# A helical minibinder for a Schizosaccharomyces endonuclease

A phenylalanine sits in a loop on our target, next to a second phenylalanine and a short way from a cluster of arginines and lysines. The protein is the probable endonuclease C19F8.04c from Schizosaccharomyces, and our partner for it is an 85-residue minibinder.

Here is the target: MQESQYKEKAIIGTGLITTSIGGFFFLRRFRRISNASTIPKNYLNNSTVENRKYKTMFGYVTRVGDGDNFRFYHTPGGRLLGWHWLRKVPCSRSDLSNETISVRLAGIDAPESAHFGKQEQPYALEAKEFLHNKLYHKSVRIIPLKIDRYARLVAGVQYYPIPHFFWKKDIGPQMIRKGLAVVYEGSDGVFCPTKKECLLALEIVAKKKKLSLWSQGKKLILPSVYKRGV

And here is the starting binder: SLSEEEQEDLEDELQDTIENLDELILNYARFAKAVKDNDDDDDSADGADSEENREAAEKVMRKFFKKFKKLFIKLFSLIAKLAAQ

That phenylalanine is the target's Phe165. The binder's first helix runs across the basic cluster toward it, and the second helix meets the same loop. All structures and outcomes here, whether gains, losses or ties, are computational predictions, not measurements. Mutations are always in the binder, and each variant is compared with the current lead.

## Arg30 to Ala, Phe31 to Gln

In this model, changing Arg30 to Ala and Phe31 to Gln appears to leave binding no better or worse. Ala30 gives up the target's Lys138, while Gln31 loses the target's Pro163 but stays against Phe165. Those lost contacts seem dispensable, and we stay with the starting design.

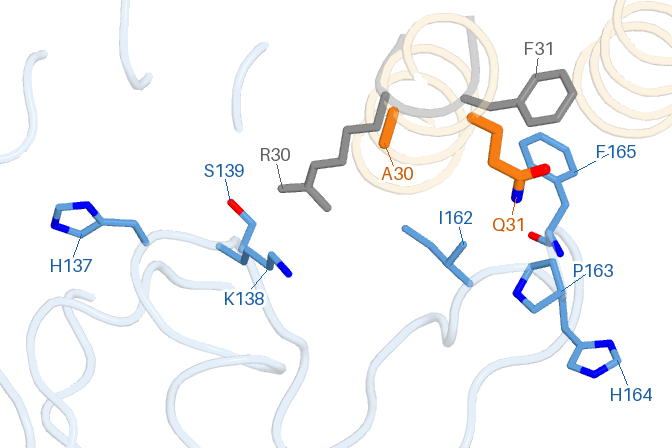
Arg30 to Ala and Phe31 to Gln near the target's Lys138, Pro163 and Phe165, with old side chains gray, new ones orange and target residues blue. Dashes in these pictures mark polar contacts in a single prediction; the description keeps to bonds found in a majority of the models.

## Gln15 to Asp, Tyr28 to Glu

Consider Gln15 to Asp with Tyr28 to Glu, which is predicted to worsen binding greatly. The old residues rest on the target's Phe30 and Phe165, respectively, and the variant has no reliable placement. Carboxylates may be poor partners for those rings, though we cannot separate the mutations.

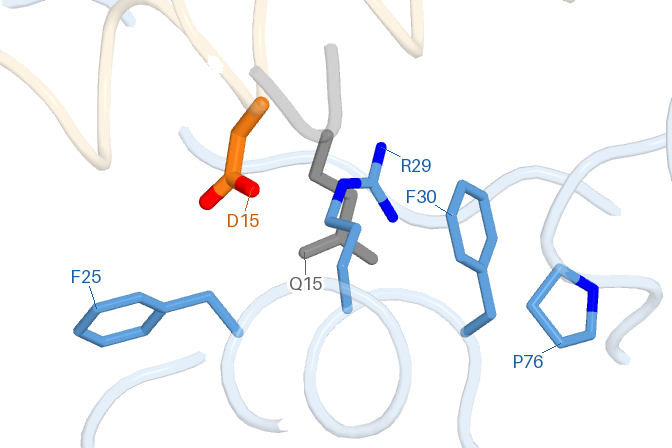
Gln15 to Asp near the target's Arg29 and Phe30.

## Asp16 to Glu, Ile18 to Met, Glu19 to Gly, Leu24 to Ile

Following Asp16 to Glu, Ile18 to Met, Glu19 to Gly and Leu24 to Ile, the complex shows essentially unchanged predicted binding. Gly19 surrenders a salt bridge to the target's Arg141 and a hydrogen bond to its Gly77 backbone, and Ile24 leaves the target's Phe166. Meanwhile, Glu16 hydrogen-bonds to the target's Thr56 and Met18 reaches the target's Leu81. Gains may offset losses, and the lead stands.

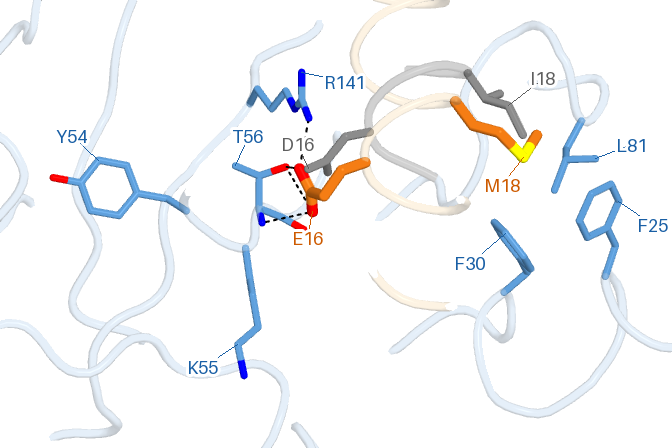
Asp16 to Glu and Ile18 to Met near the target's Thr56, Leu81 and Arg141.

## Gln15 to Ala, Tyr28 to Arg

Introduced into the binder, Gln15 to Ala and Tyr28 to Arg give an improved predicted affinity. Ala15 nestles against the target's Arg29 as well as Phe30, and the binder's Asp16 gains a salt bridge to that arginine. Arg28 only grazes the target's Phe165. Perhaps the small alanine lets the helix settle, though either mutation could be responsible. This becomes the current lead.

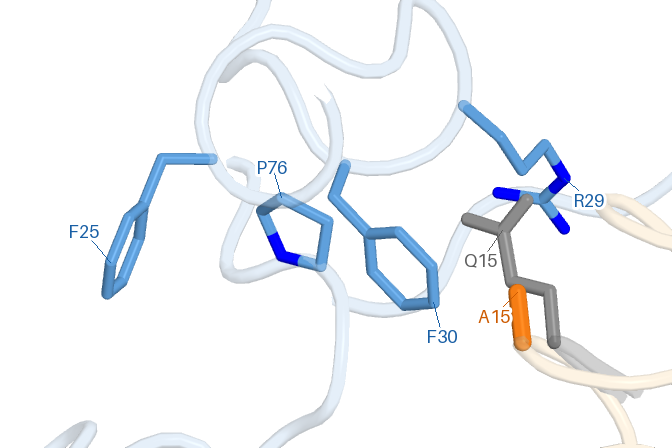
Gln15 to Ala near the target's Arg29 and Phe30.

## Asp22 to Glu, Phe64 to Lys

In this model, changing Asp22 to Glu and Phe64 to Lys appears to weaken binding. Glu22 keeps the hydrogen bond to the target's Arg79 backbone. Lys64 trades ring packing on the target's Phe166 for contact with Phe165, including a backbone hydrogen bond. Losing an aromatic partner for that loop may be the cost.

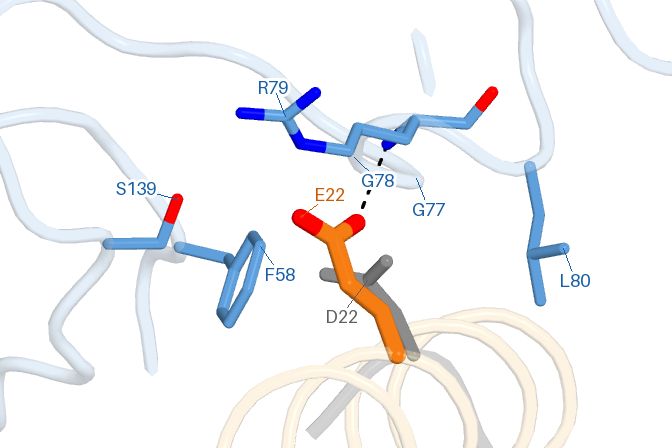
Asp22 to Glu near the target's Phe58, Gly78 and Arg79.

## Leu14 to Tyr, Ala15 to Lys, Ile18 to Met, Arg28 to Ile

Consider Leu14 to Tyr, Ala15 to Lys, Ile18 to Met and Arg28 to Ile, which together tend to worsen modelled binding. The binder shifts, with Tyr14 and Met18 reaching the target's Thr19 and Ile28 losing touch. Lys15 brings a positive charge close to the target's Arg141, a plausible source of repulsion.

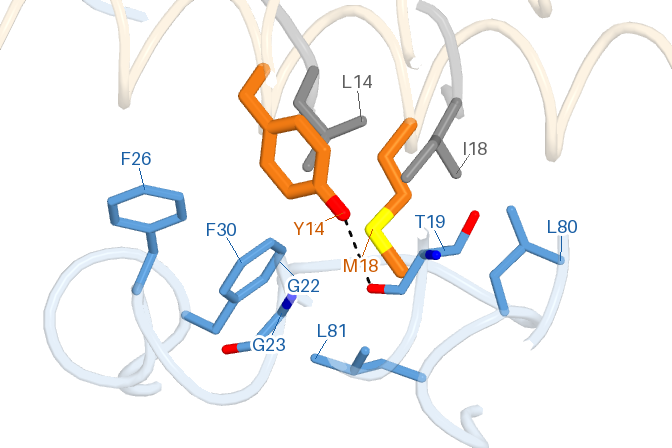
Leu14 to Tyr and Ile18 to Met near the target's Thr19, Phe26 and Phe30.

## Glu19 to Leu, Asn27 to Leu

Following Glu19 to Leu and Asn27 to Leu, the complex shows impaired predicted binding. Leu19 still lies against the target's Phe58 and Gly77, but its side chain cannot hydrogen-bond, and Leu27 loses the target's Tyr160. Since an earlier variant tolerates Gly19, the missing bond is probably not the whole story. Nonpolar bulk beside the target's Arg141 may also matter.

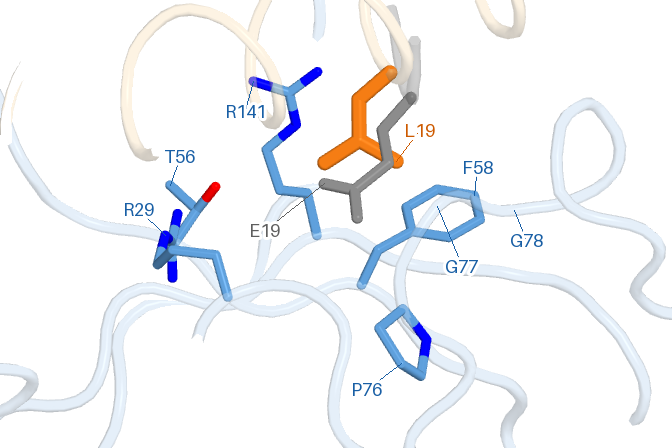
Glu19 to Leu near the target's Phe58, Gly77 and Arg141.

## Glu19 to Tyr, Lys67 to Met

Introduced into the binder, Glu19 to Tyr and Lys67 to Met give a severely compromised predicted affinity. No dependable binding arrangement emerges. Lys67 only brushes the target in the current lead, so suspicion falls on tyrosine crowding the space Glu19 occupies by the target's Phe58 and Gly77.

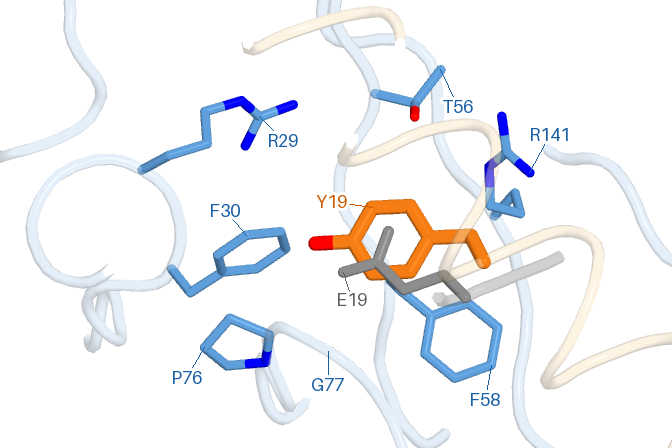
Glu19 to Tyr near the target's Phe58, Gly77 and Arg141.

## Glu19 to Ser, Glu23 to Ser, Phe64 to Leu

In this model, changing Glu19 and Glu23 to Ser and Phe64 to Leu appears to leave binding far worse. The variant cannot be placed with confidence. It lacks Glu19's reach to the target's Gly77, Glu23's salt bridge to the target's Arg141 and the ring against the target's Phe166. The combined loss may be too much.

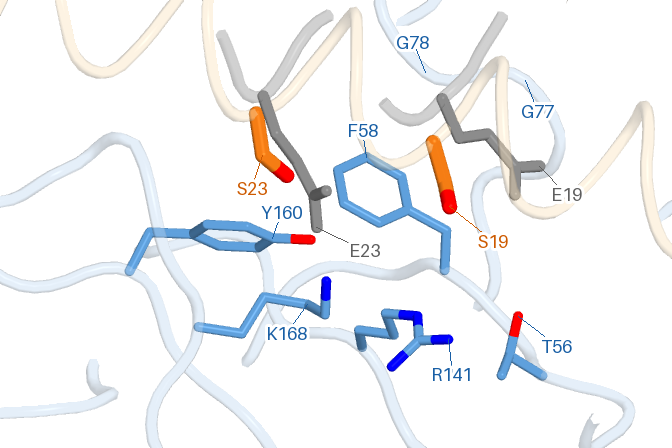
Glu19 to Ser and Glu23 to Ser near the target's Phe58, Arg141 and Tyr160.

## Glu8 to Asp, Ala15 to Val, Phe31 to Leu, Lys63 to Asn

Consider Glu8 to Asp, Ala15 to Val, Phe31 to Leu and Lys63 to Asn, a set predicted to worsen binding sharply. Asp8 loses the hydrogen bond to the target's Asn42 but pairs with the target's Arg29, which the binder's Asp16 releases. Asn63 leaves the target's Phe166, while Val15 and Leu31 retain their predecessors' partners. These modest changes do not readily explain so large a drop.

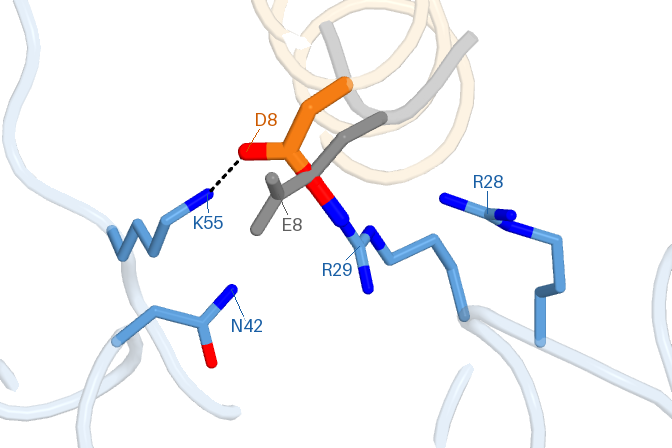
Glu8 to Asp near the target's Arg29, Asn42 and Lys55.

## Leu10 to Ala, Asp16 to Glu, Val60 to Ile, Phe64 to Tyr

Following Leu10 to Ala, Asp16 to Glu, Val60 to Ile and Phe64 to Tyr, the complex shows improved predicted binding. The longer Glu16 swaps salt bridges with the target's Arg29 and Arg141 for one with Lys53, keeping the hydrogen bond to Thr56. Ile60 reaches the target's Pro163, and Tyr64 moves from the target's Phe166 to Phe165. Position 10 makes no lasting contact either way. The loop may be better covered, and all four mutations pass into the current lead.

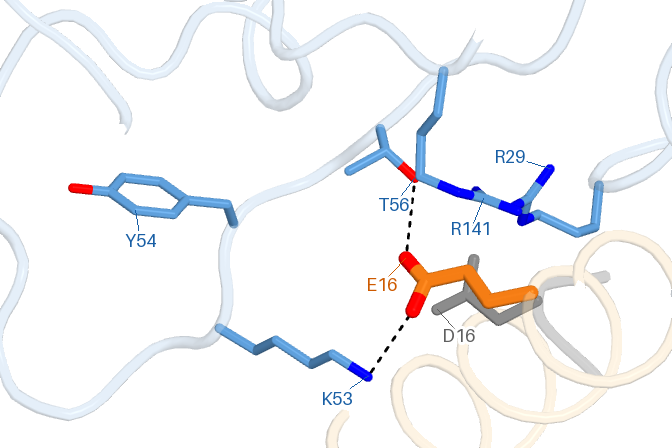
Asp16 to Glu near the target's Lys53, Thr56 and Arg141.

## Asn20 to Asp, Asn27 to Gly, Phe31 to Tyr

Introduced into the binder, Asn20 to Asp, Asn27 to Gly and Phe31 to Tyr give a higher predicted affinity. Asp20 keeps a hydrogen bond to the target's Tyr160, and its new charge forms salt bridges with the target's Arg141 and Lys168. Gly27 hardly meets the loop, while Tyr31 adds the target's Ile162 to its packing. Charge matching and a snugger fit may both help, and we carry all three forward.

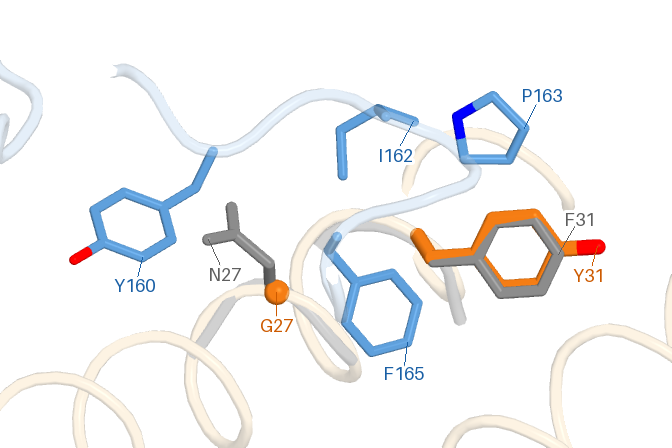
Asn27 to Gly and Phe31 to Tyr near the target's Ile162, Pro163 and Phe165.

## Glu19 to Leu, Leu21 to Lys, Asp22 to Glu, Tyr64 to Phe

In this model, changing Glu19 to Leu, Leu21 to Lys, Asp22 to Glu and Tyr64 to Phe appears to weaken binding drastically. There is no trustworthy placement to inspect. In the current lead, Glu19 bridges the target's Arg29 and Arg141, which leucine cannot do. Both Leu19 and Glu22 also appear in earlier setbacks, but never alone.

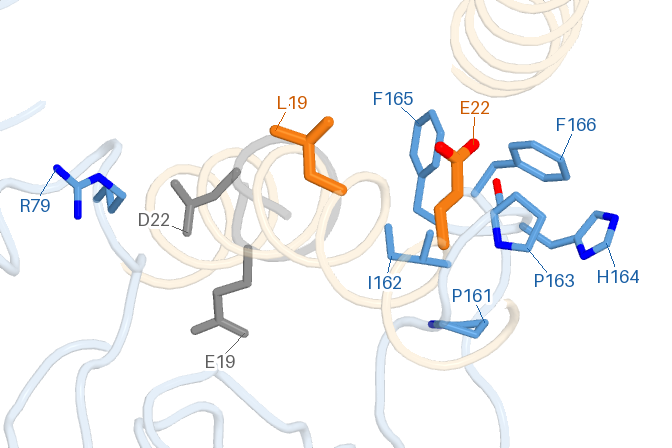
Glu19 to Leu and Asp22 to Glu, with the variant laid onto the earlier design's pose and the target's Arg79, Phe165 and Phe166 drawn.

## Glu23 to Ala, Lys33 to Gln, Glu58 to Lys

Consider Glu23 to Ala, Lys33 to Gln and Glu58 to Lys, which tend to leave modelled binding alone. Ala23 drops a hydrogen bond to the target's Ser139 but still touches the target's Phe58 and Tyr160. The other two positions stay clear of the interface. The acid at 23 seems optional here, and the current lead stays.

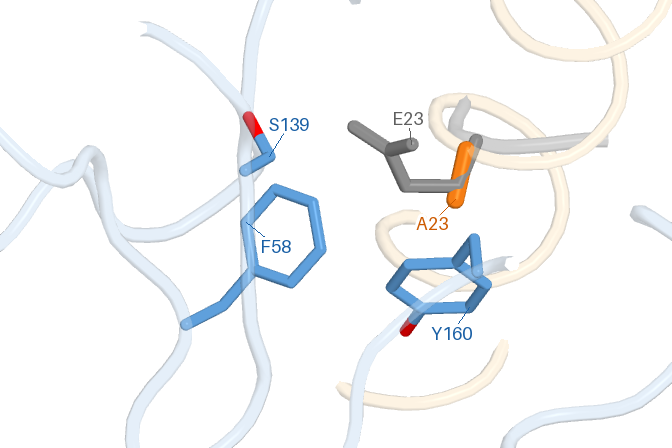
Glu23 to Ala near the target's Phe58, Ser139 and Tyr160.

## Leu24 to Thr, Leu26 to Val, Ala56 to Tyr

Following Leu24 to Thr, Leu26 to Val and Ala56 to Tyr, the complex shows greatly impaired predicted binding. Thr24 loses the target's Phe166, Val26 remains peripheral, and Tyr56 reaches the target's Pro163. Ile24 loses Phe166 in an earlier, neutral variant, so that alone is an unlikely explanation. Threonine's polarity or tyrosine's bulk may disturb the fit around the loop.

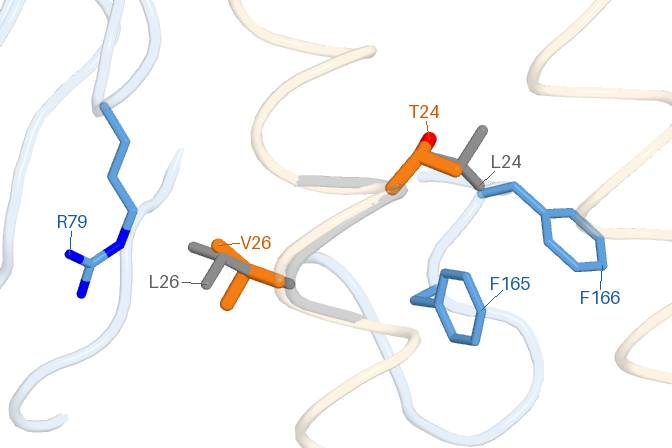
Leu24 to Thr and Leu26 to Val near the target's Arg79, Phe165 and Phe166.

## What this target wants

Our best design is the variant that introduces Asp20, Gly27 and Tyr31, on top of Ala10, Ala15, Glu16, Arg28, Ile60 and Tyr64. It is predicted to bind far better than the start.

Its sequence is: SLSEEEQEDAEDELAETIEDLDELILGRARYAKAVKDNDDDDDSADGADSEENREAAEKIMRKYFKKFKKLFIKLFSLIAKLAAQ

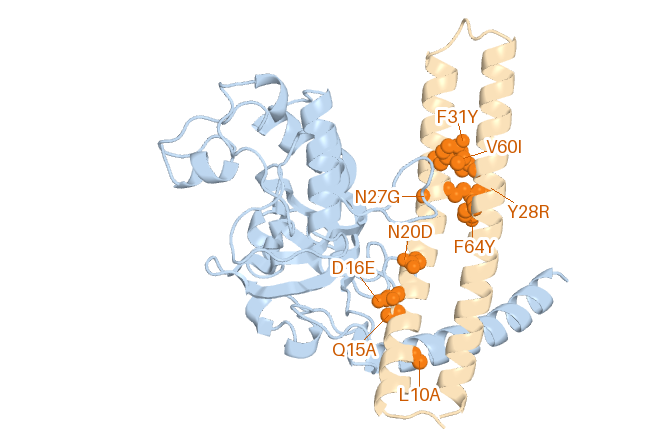
The final complex, with the target pale blue, the binder pale orange and side chains that differ from the start as orange spheres.

The predictions favor an acidic face on the first helix. The binder's Glu8, Asp12, Glu16, Glu19 and Asp20 meet the target's Arg29, Lys53, Lys55, Arg141 and Lys168, while the binder's Asp22 holds the target's Arg79 backbone. Among those acids, the predictions favor a small Ala15 and a nonpolar Ile18 against the target's Phe30. Around the target's Phe165 and Phe166, they favor hydrophobic and aromatic side chains, supplied by Leu24, Tyr31, Ile60 and Tyr64.

They lean against charge or branching at binder position 15, leucine or tyrosine at 19, glutamate at 22 and loss of the ring at 64. Because every mutation arrives in company, these preferences remain inferences.